The target was an acyl-CoA-binding protein from Thiomicrorhabdus: MSTPEPQNLSEALELYNDLYALTSQTQGFPYAEECLLSALYRQATIGDCIGSRPSRKEYFERHKFDVWHELKGMPQEDAEVLFIQELMRVNQELTQTIETTAA

The starting binder was a nanobody: QVKLQESGGGLVQPGESLTLSCAVSVRLSDFYVAGWYRQAPGKQREMVASIWRKGLAFYLDSVKGRFTVSRDNTKNTVKLQMNSLKPEDTAIYYCNAVQVSSGVLYDYWGQGTQVTVSS

The predicted pose of the binder on its target:
């Protein structure tokens, strides 16, 4: 069953939280996709990367920051549509996987 | 008019390698992300690898360490190096590129190239 496409960041964030909760009961949210979605969200809401790069010991936060830094120059409105698109791709992939295993 | 043309598919044995290439008819640097999807019979299309304009790459878990995506903005090509191929990699592989301008998304696809790994 298809999930309706979110029309804005607020709706997209609700979908992301639902998906995150769903995956936490099984295989967890895919690491690389989570980093990318985090970066797109920050680019859409804040803009270009700000603040200090997390320390080497903070692996996950550092990866999220580095991906966000790579998005420098992307307009906030472009980041919003890319966040929604990427979220829908991840949602489709994870929903199909869960449906296959939830017999 | 944006056109994506895949090449490099074929029939191979398990453990062999293939390189897929996607020729893009316009400047590849105008696309935030490009990559490869695949679709096996009876399954939905899934992202295999994506590569963002500055070189960040993302992979399907089952292909990590075996597949490498790259983009050459000067030659306007996107490549997928597929090593250690398995029967479950059998699918039609599609090149994809995403352009976004002023909040409007344009999603482009190639026609697909068949990869068959004998079982």
């Amino acid at each position: 069953m298809s999930t309706p496409e979110p029309q804005n960041l607020s709706e997209a964030l609700e979908l992301y939280n639902d998906l995150y909760a769903l995956t936490s009961q099984t295989q967890g949210f895919p690491y690389a996709e989570e980093c990318l979605l985090s970066a797109l969200y920050r680019q859409a809401t804040i803009g270009d990367c700000i603040g200090s790069r997390p320390s080497r010991k903070e692996y996950f936060e550092r990866h999220k920051f580095d991906v966000w830094h790579e998005l420098k120059g992307m307009p906030q409105e472009d980041a919003e549509v890319l966040f929604i698109q990427e979220l829908m791709r991840v949602n489709q992939e994870l929903t199909q996987t869960i449906e296959t295993t939830a017999a | 008019q944006v056109k994506l043309q895949e090449s490099g598919g074929g029939l191979v044995q398990p453990g062999e390698s293939l390189t897929l290439s996607c020729a893009v008819s316009v400047r590849l640097s105008d696309f935030y992300v490009a990559g490869w999807y695949r679709q096996a019979p009876g399954k939905q299309r899934e992202m295999v690898a994506s590569i963002w304009r500055k070189g960040l790459a993302f992979y399907l878990d089952s292909v990590k360490g075996r597949f490498t995506v790259s983009r050459d903005n000067t030659k306007n090509t996107v490549k997928l190096q597929m090593n250690s191929l398995k029967p479950e990699d059998t699918a039609i592989y599609y090149c994809n590129a995403v352009q976004v301008s002023s909040g409007v998304l344009y999603d482009y696809w190639g026609q697909g190239t068949q990869v068959t790994v004998s079982s």

The site was mostly helical. The binder's CDR2 covered a largely hydrophobic patch around target Ala32, Leu36, Leu40 and Val67, while CDR3 lay along target Asp78, Val81, Leu82, Gln85 and Arg89. Nanobody residues are numbered sequentially, without an antibody numbering scheme.

All structures and binding effects here came from prediction, not from laboratory tests. Each design was made from, and compared with, the best so far, called the reference.

For binding to the target, L56F with Q99R was predicted to be detrimental. Binder Leu56 had packed against target Val67, while Gln99 had no stable partner. The model could not place the variant reliably, so any crowding by the larger ring remained conjecture.

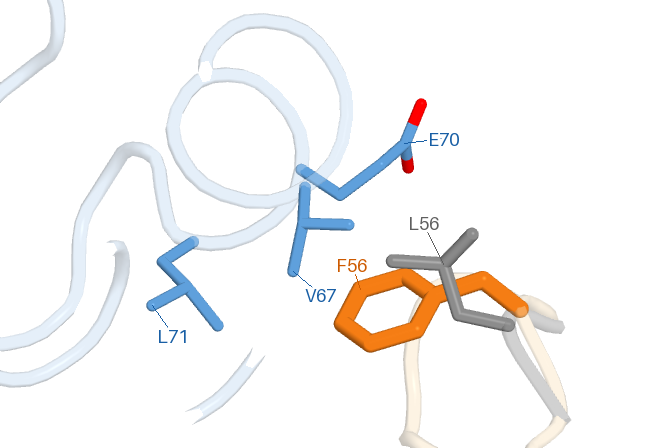
L56F near target Val67, Glu70 and Leu71, with the old side chain gray, the new one orange and target residues blue. Dashes in these pictures mark polar contacts in a single prediction; a bond that most other predictions lack is treated as absent in the text.

There was reason to expect that F58V with V104T made binding weaker. Binder Phe58 had rested on target Ala32 and Leu36, and Val104 had no regular contact. No dependable pose emerged, but the shorter valine may have left that patch poorly covered.

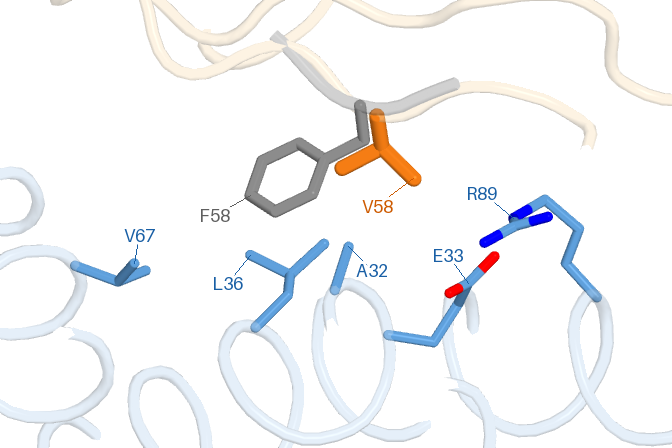
F58V near target Ala32, Glu33, Leu36, Val67 and Arg89.

Introducing A57S and D107E gave a predicted improvement in binding. Binder position 57 had no steady contact before or after. Asp107 had formed a salt bridge with target Arg89, whereas Glu107, one carbon longer, hydrogen-bonded to target Gln85. That exchange did not obviously explain the gain, but both mutations entered the reference.

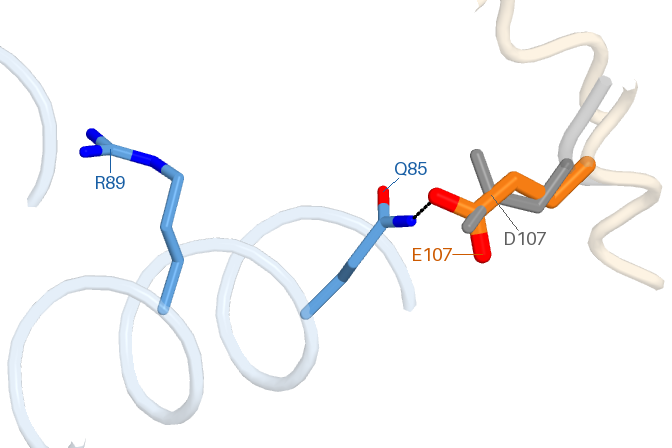
D107E near target Gln85 and Arg89.

The model suggested that L56F with V104T greatly hindered recognition of the target. A ring again replaced the leucine on target Val67, with the binder's Phe58 still nearby. The binding geometry was uncertain, and neither mutation could be blamed alone.

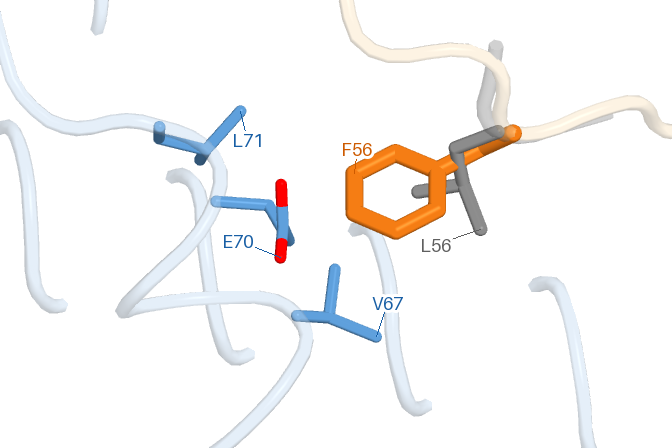
L56F near target Val67, Glu70 and Leu71.

Against the reference, F58Y, S101F and G103D sharply lowered predicted affinity. Binder Ser101 had grazed target Asp78, and the Gly103 backbone had hydrogen-bonded to it. With no reliable pose, repulsion between the new aspartate and Asp78 was only one possibility, as was a poor fit for tyrosine's hydroxyl near target Leu36.

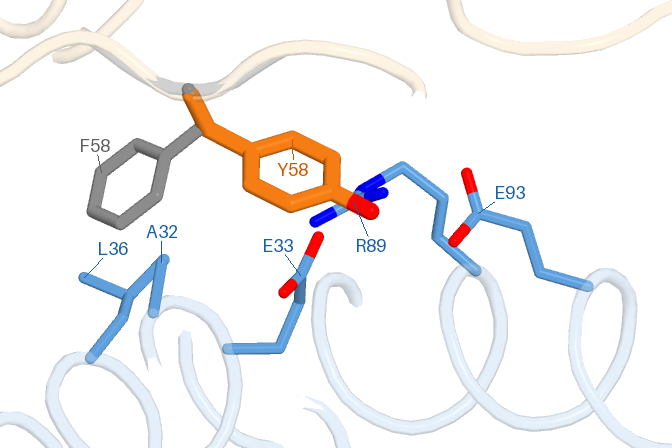
F58Y overlaid on the reference pose, near target Ala32, Glu33, Leu36, Arg89 and Glu93.

Swapping in F58V and V104T, now on the updated reference, left a weaker binder in the model. Where Phe58 had covered target Ala32 and Leu36, Val58 only brushed Ala32. Thr104 found no partner, and binder Val98 lost its packing on target Gln85. Reduced nonpolar contact plausibly explained the decline.

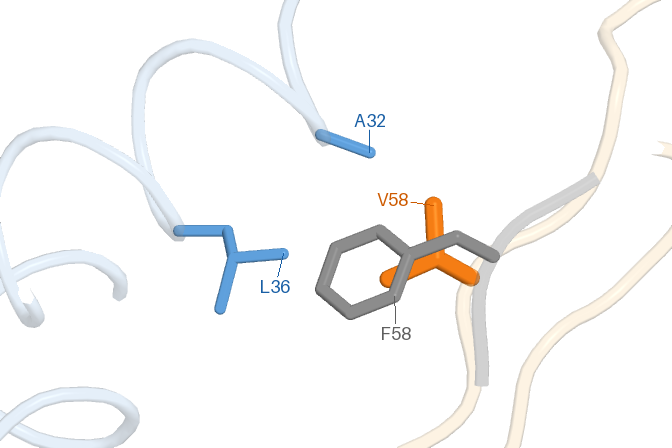
F58V near target Ala32 and Leu36.

For binding, L56V with E107D was predicted to be strongly detrimental. Both shortened a contacting side chain, one facing target Val67 and the other target Gln85. The complex was unresolved, although Asp107 had been accommodated at the start, which cast more suspicion on Val56.

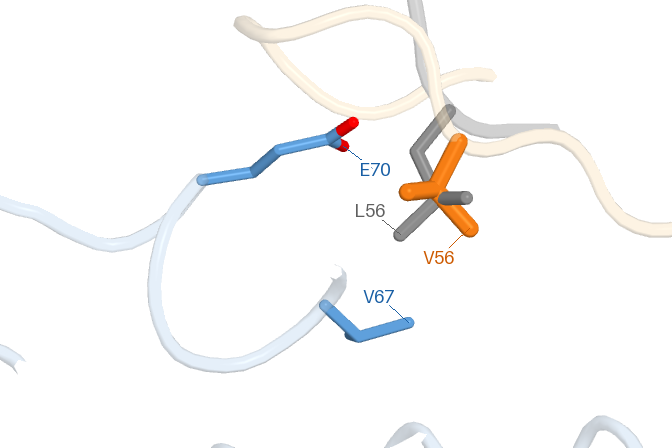
L56V near target Val67 and Glu70.

There was reason to expect that R53L, L56F and F58V together made binding much stronger. Leu56 had packed only on target Val67. Phe56 reached target Ala32, Leu36, His63 and Val67, and its backbone hydrogen-bonded to Glu70. Val58 now lay against target Glu33. Position 53 remained without a steady contact, and binder Glu107 lost its hydrogen bond to Gln85.

L56F and F58V had each appeared in less successful designs without the other. Shrinking residue 58 may have freed room for the ring at 56 to take over the Ala32 and Leu36 patch, although a contribution from R53L could not be excluded. All three were carried into the reference.

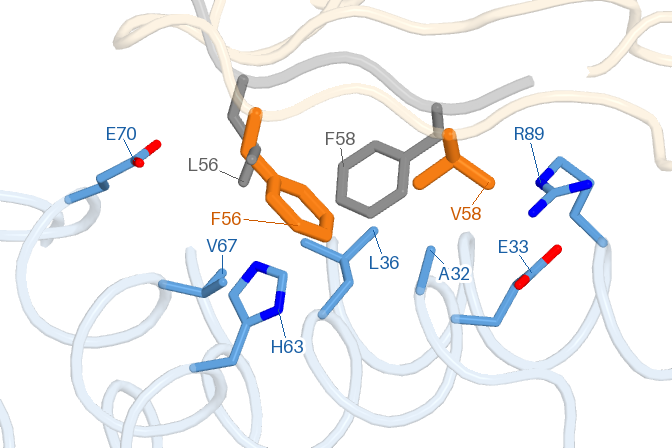
L56F and F58V near target Ala32, Glu33, Leu36, His63, Val67, Glu70 and Arg89.

Introducing K54D, S57Y and S101T brought a steep decline in predicted binding. Binder Lys54 had packed against target Glu70, while the two serines had only skimmed target Ala32 and Asp78. No trustworthy pose was found, but an aspartate beside Glu70 would be expected to repel it.

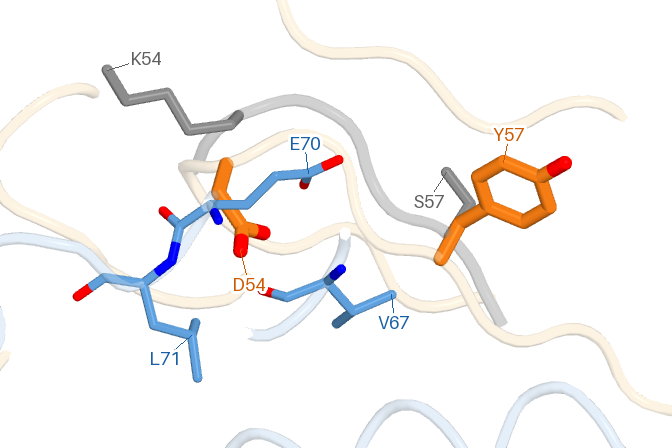
K54D and S57Y overlaid on the reference pose, near target Val67, Glu70 and Leu71.

The model suggested that A34V, F56L and V104T severely hindered recognition. Leu56 kept target Leu36 and Val67 but gave up Ala32, His63 and the backbone bond to Glu70. Binder positions 34 and 104 had no steady contacts either way, so losing the broad ring was the likeliest cause.

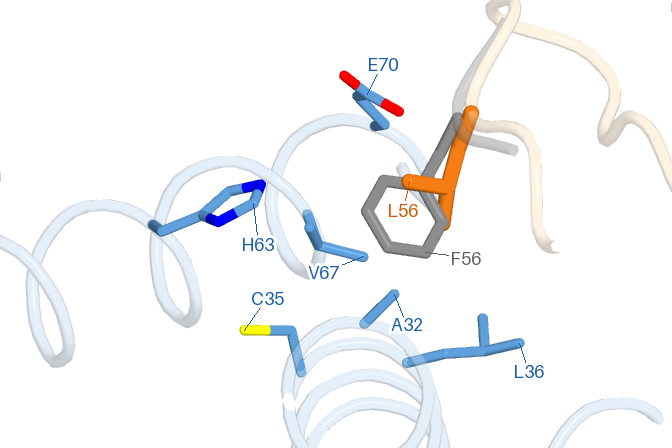
F56L near target Ala32, Cys35, Leu36, His63, Val67 and Glu70.

Relative to the reference, G55P with S102P greatly lowered computed affinity. Binder Gly55 had lightly touched target Glu70, and the Ser102 backbone had hydrogen-bonded to target Asp78. Proline restricts the backbone and lacks an amide hydrogen, so it might have disturbed either loop, though no clear pose showed this.

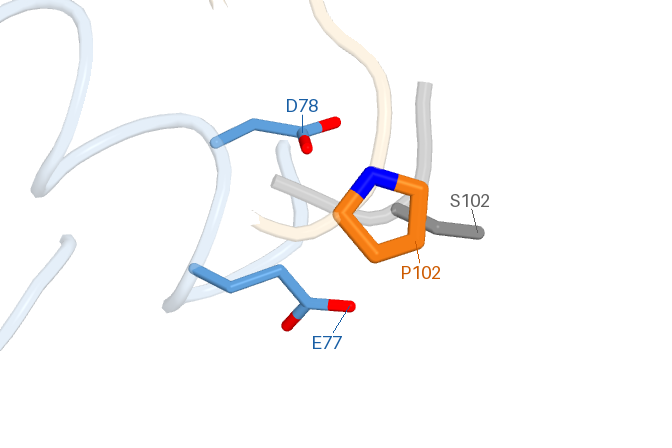
S102P near target Glu77 and Asp78.

With F56L, V98G and S101T swapped in, the nanobody was predicted to be a much weaker binder. Binder Val98 had been marginally in touch with target Leu82 and Gln85, and Ser101 with Asp78. The variant could not be placed with confidence, but it had again surrendered the extensive packing of Phe56.

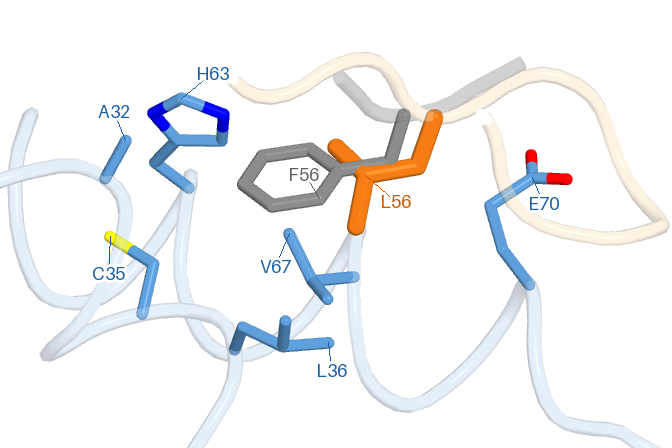
F56L near target Ala32, Cys35, Leu36, His63, Val67 and Glu70.

For binding, V98S with V100Y was computed to be highly detrimental. Binder Val100 had nestled against target Asp78, Val81 and Leu82. Tyrosine may have been too bulky there, and Ser98 offered less nonpolar surface, but the pose was too uncertain to tell.

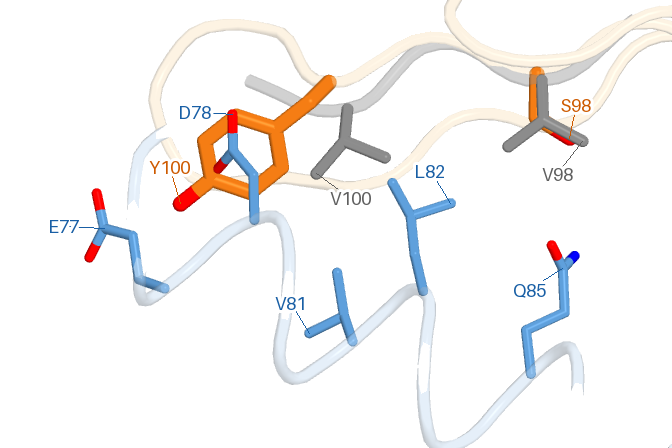
V100Y and V98S overlaid on the reference pose, near target Glu77, Asp78, Val81, Leu82 and Gln85.

There was reason to expect that G55L, S57D and E107R made binding far weaker. Leu55 lost glycine's slight contact with target Glu70, while Asp57 and Arg107 still only grazed target Ala32 and Gln85. Binder Trp52 and Leu53 even gained packing on target Glu86 and Leu71, respectively. The contacts did not explain the loss.

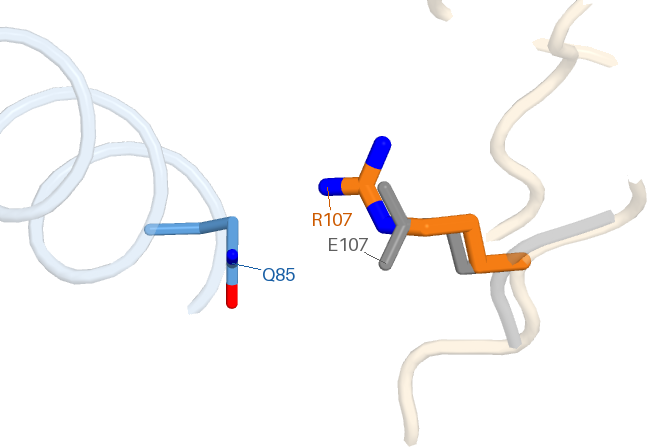
E107R near target Gln85.

Introducing F56Y, S57R and V58P produced a large drop in predicted binding. These mutations added a hydroxyl to the ring on the target's Leu36 patch, a long cation near Ala32 and a proline facing Glu33. Any could have upset CDR2, and no credible pose distinguished them.

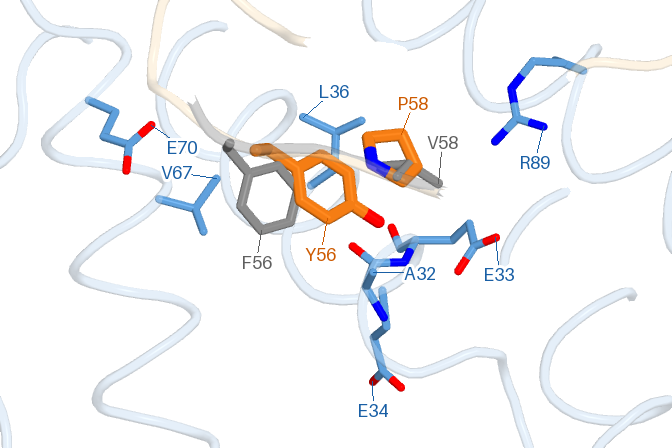
F56Y and V58P overlaid on the reference pose, near target Ala32, Glu33, Glu34, Leu36, Val67, Glu70 and Arg89.

The model suggested that Y32N, V100D and L105V badly hindered recognition. Binder Tyr32 had packed on target Met74, Asp78 and Leu82 and hydrogen-bonded to Asp78, while Leu105 had covered target Val81 and Gln85. The arrangement was unresolved, but the mutations removed nonpolar surface, and Asp100 probably put a like charge beside Asp78.

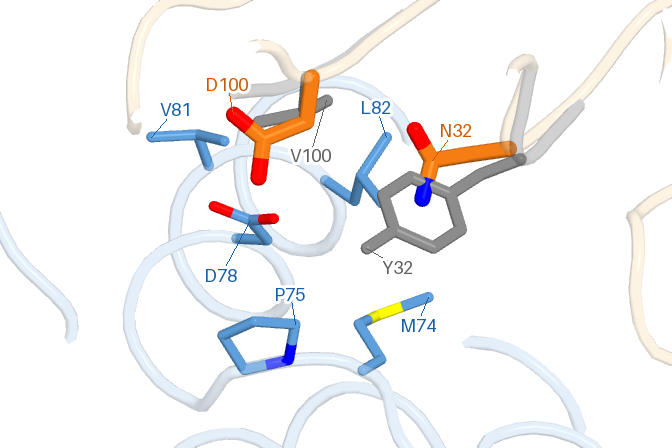
Y32N and V100D overlaid on the reference pose, near target Met74, Pro75, Asp78, Val81 and Leu82.

The best design overall carried R53L, L56F, A57S, F58V and D107E. It had a confidently modelled interface and was predicted to bind far better than the starting nanobody: QVKLQESGGGLVQPGESLTLSCAVSVRLSDFYVAGWYRQAPGKQREMVASIWLKGFSVYLDSVKGRFTVSRDNTKNTVKLQMNSLKPEDTAIYYCNAVQVSSGVLYEYWGQGTQVTVSS

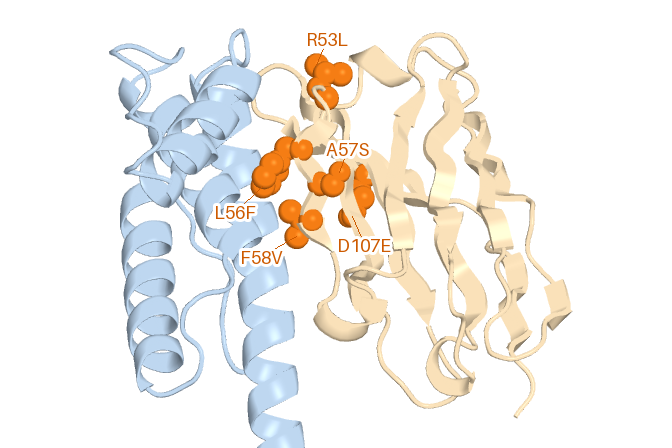
The final complex, with the target pale blue, the binder pale orange and side chains that differ from the start as orange spheres.

The predictions favored a binder that covered two nonpolar areas. On target Ala32, Leu36, His63 and Val67, they favored phenylalanine at binder position 56, paired with a smaller valine at 58. Around target Met74, Val81 and Leu82, the best design kept aromatic Tyr32, compact Val100 and aliphatic Leu105, while Trp52, never varied, spanned Leu36 and Leu82. Its polar anchors were Lys54 beside target Glu70 and hydrogen bonds to target Asp78 from Tyr32 and the backbone at 102 and 103.

The predictions argued against phenylalanines at both 56 and 58, or at neither. They also disfavored designs with acids facing Glu70 or Asp78, prolines in the contacting loops, or a bulky residue at 100, though each of these was tested only alongside other mutations.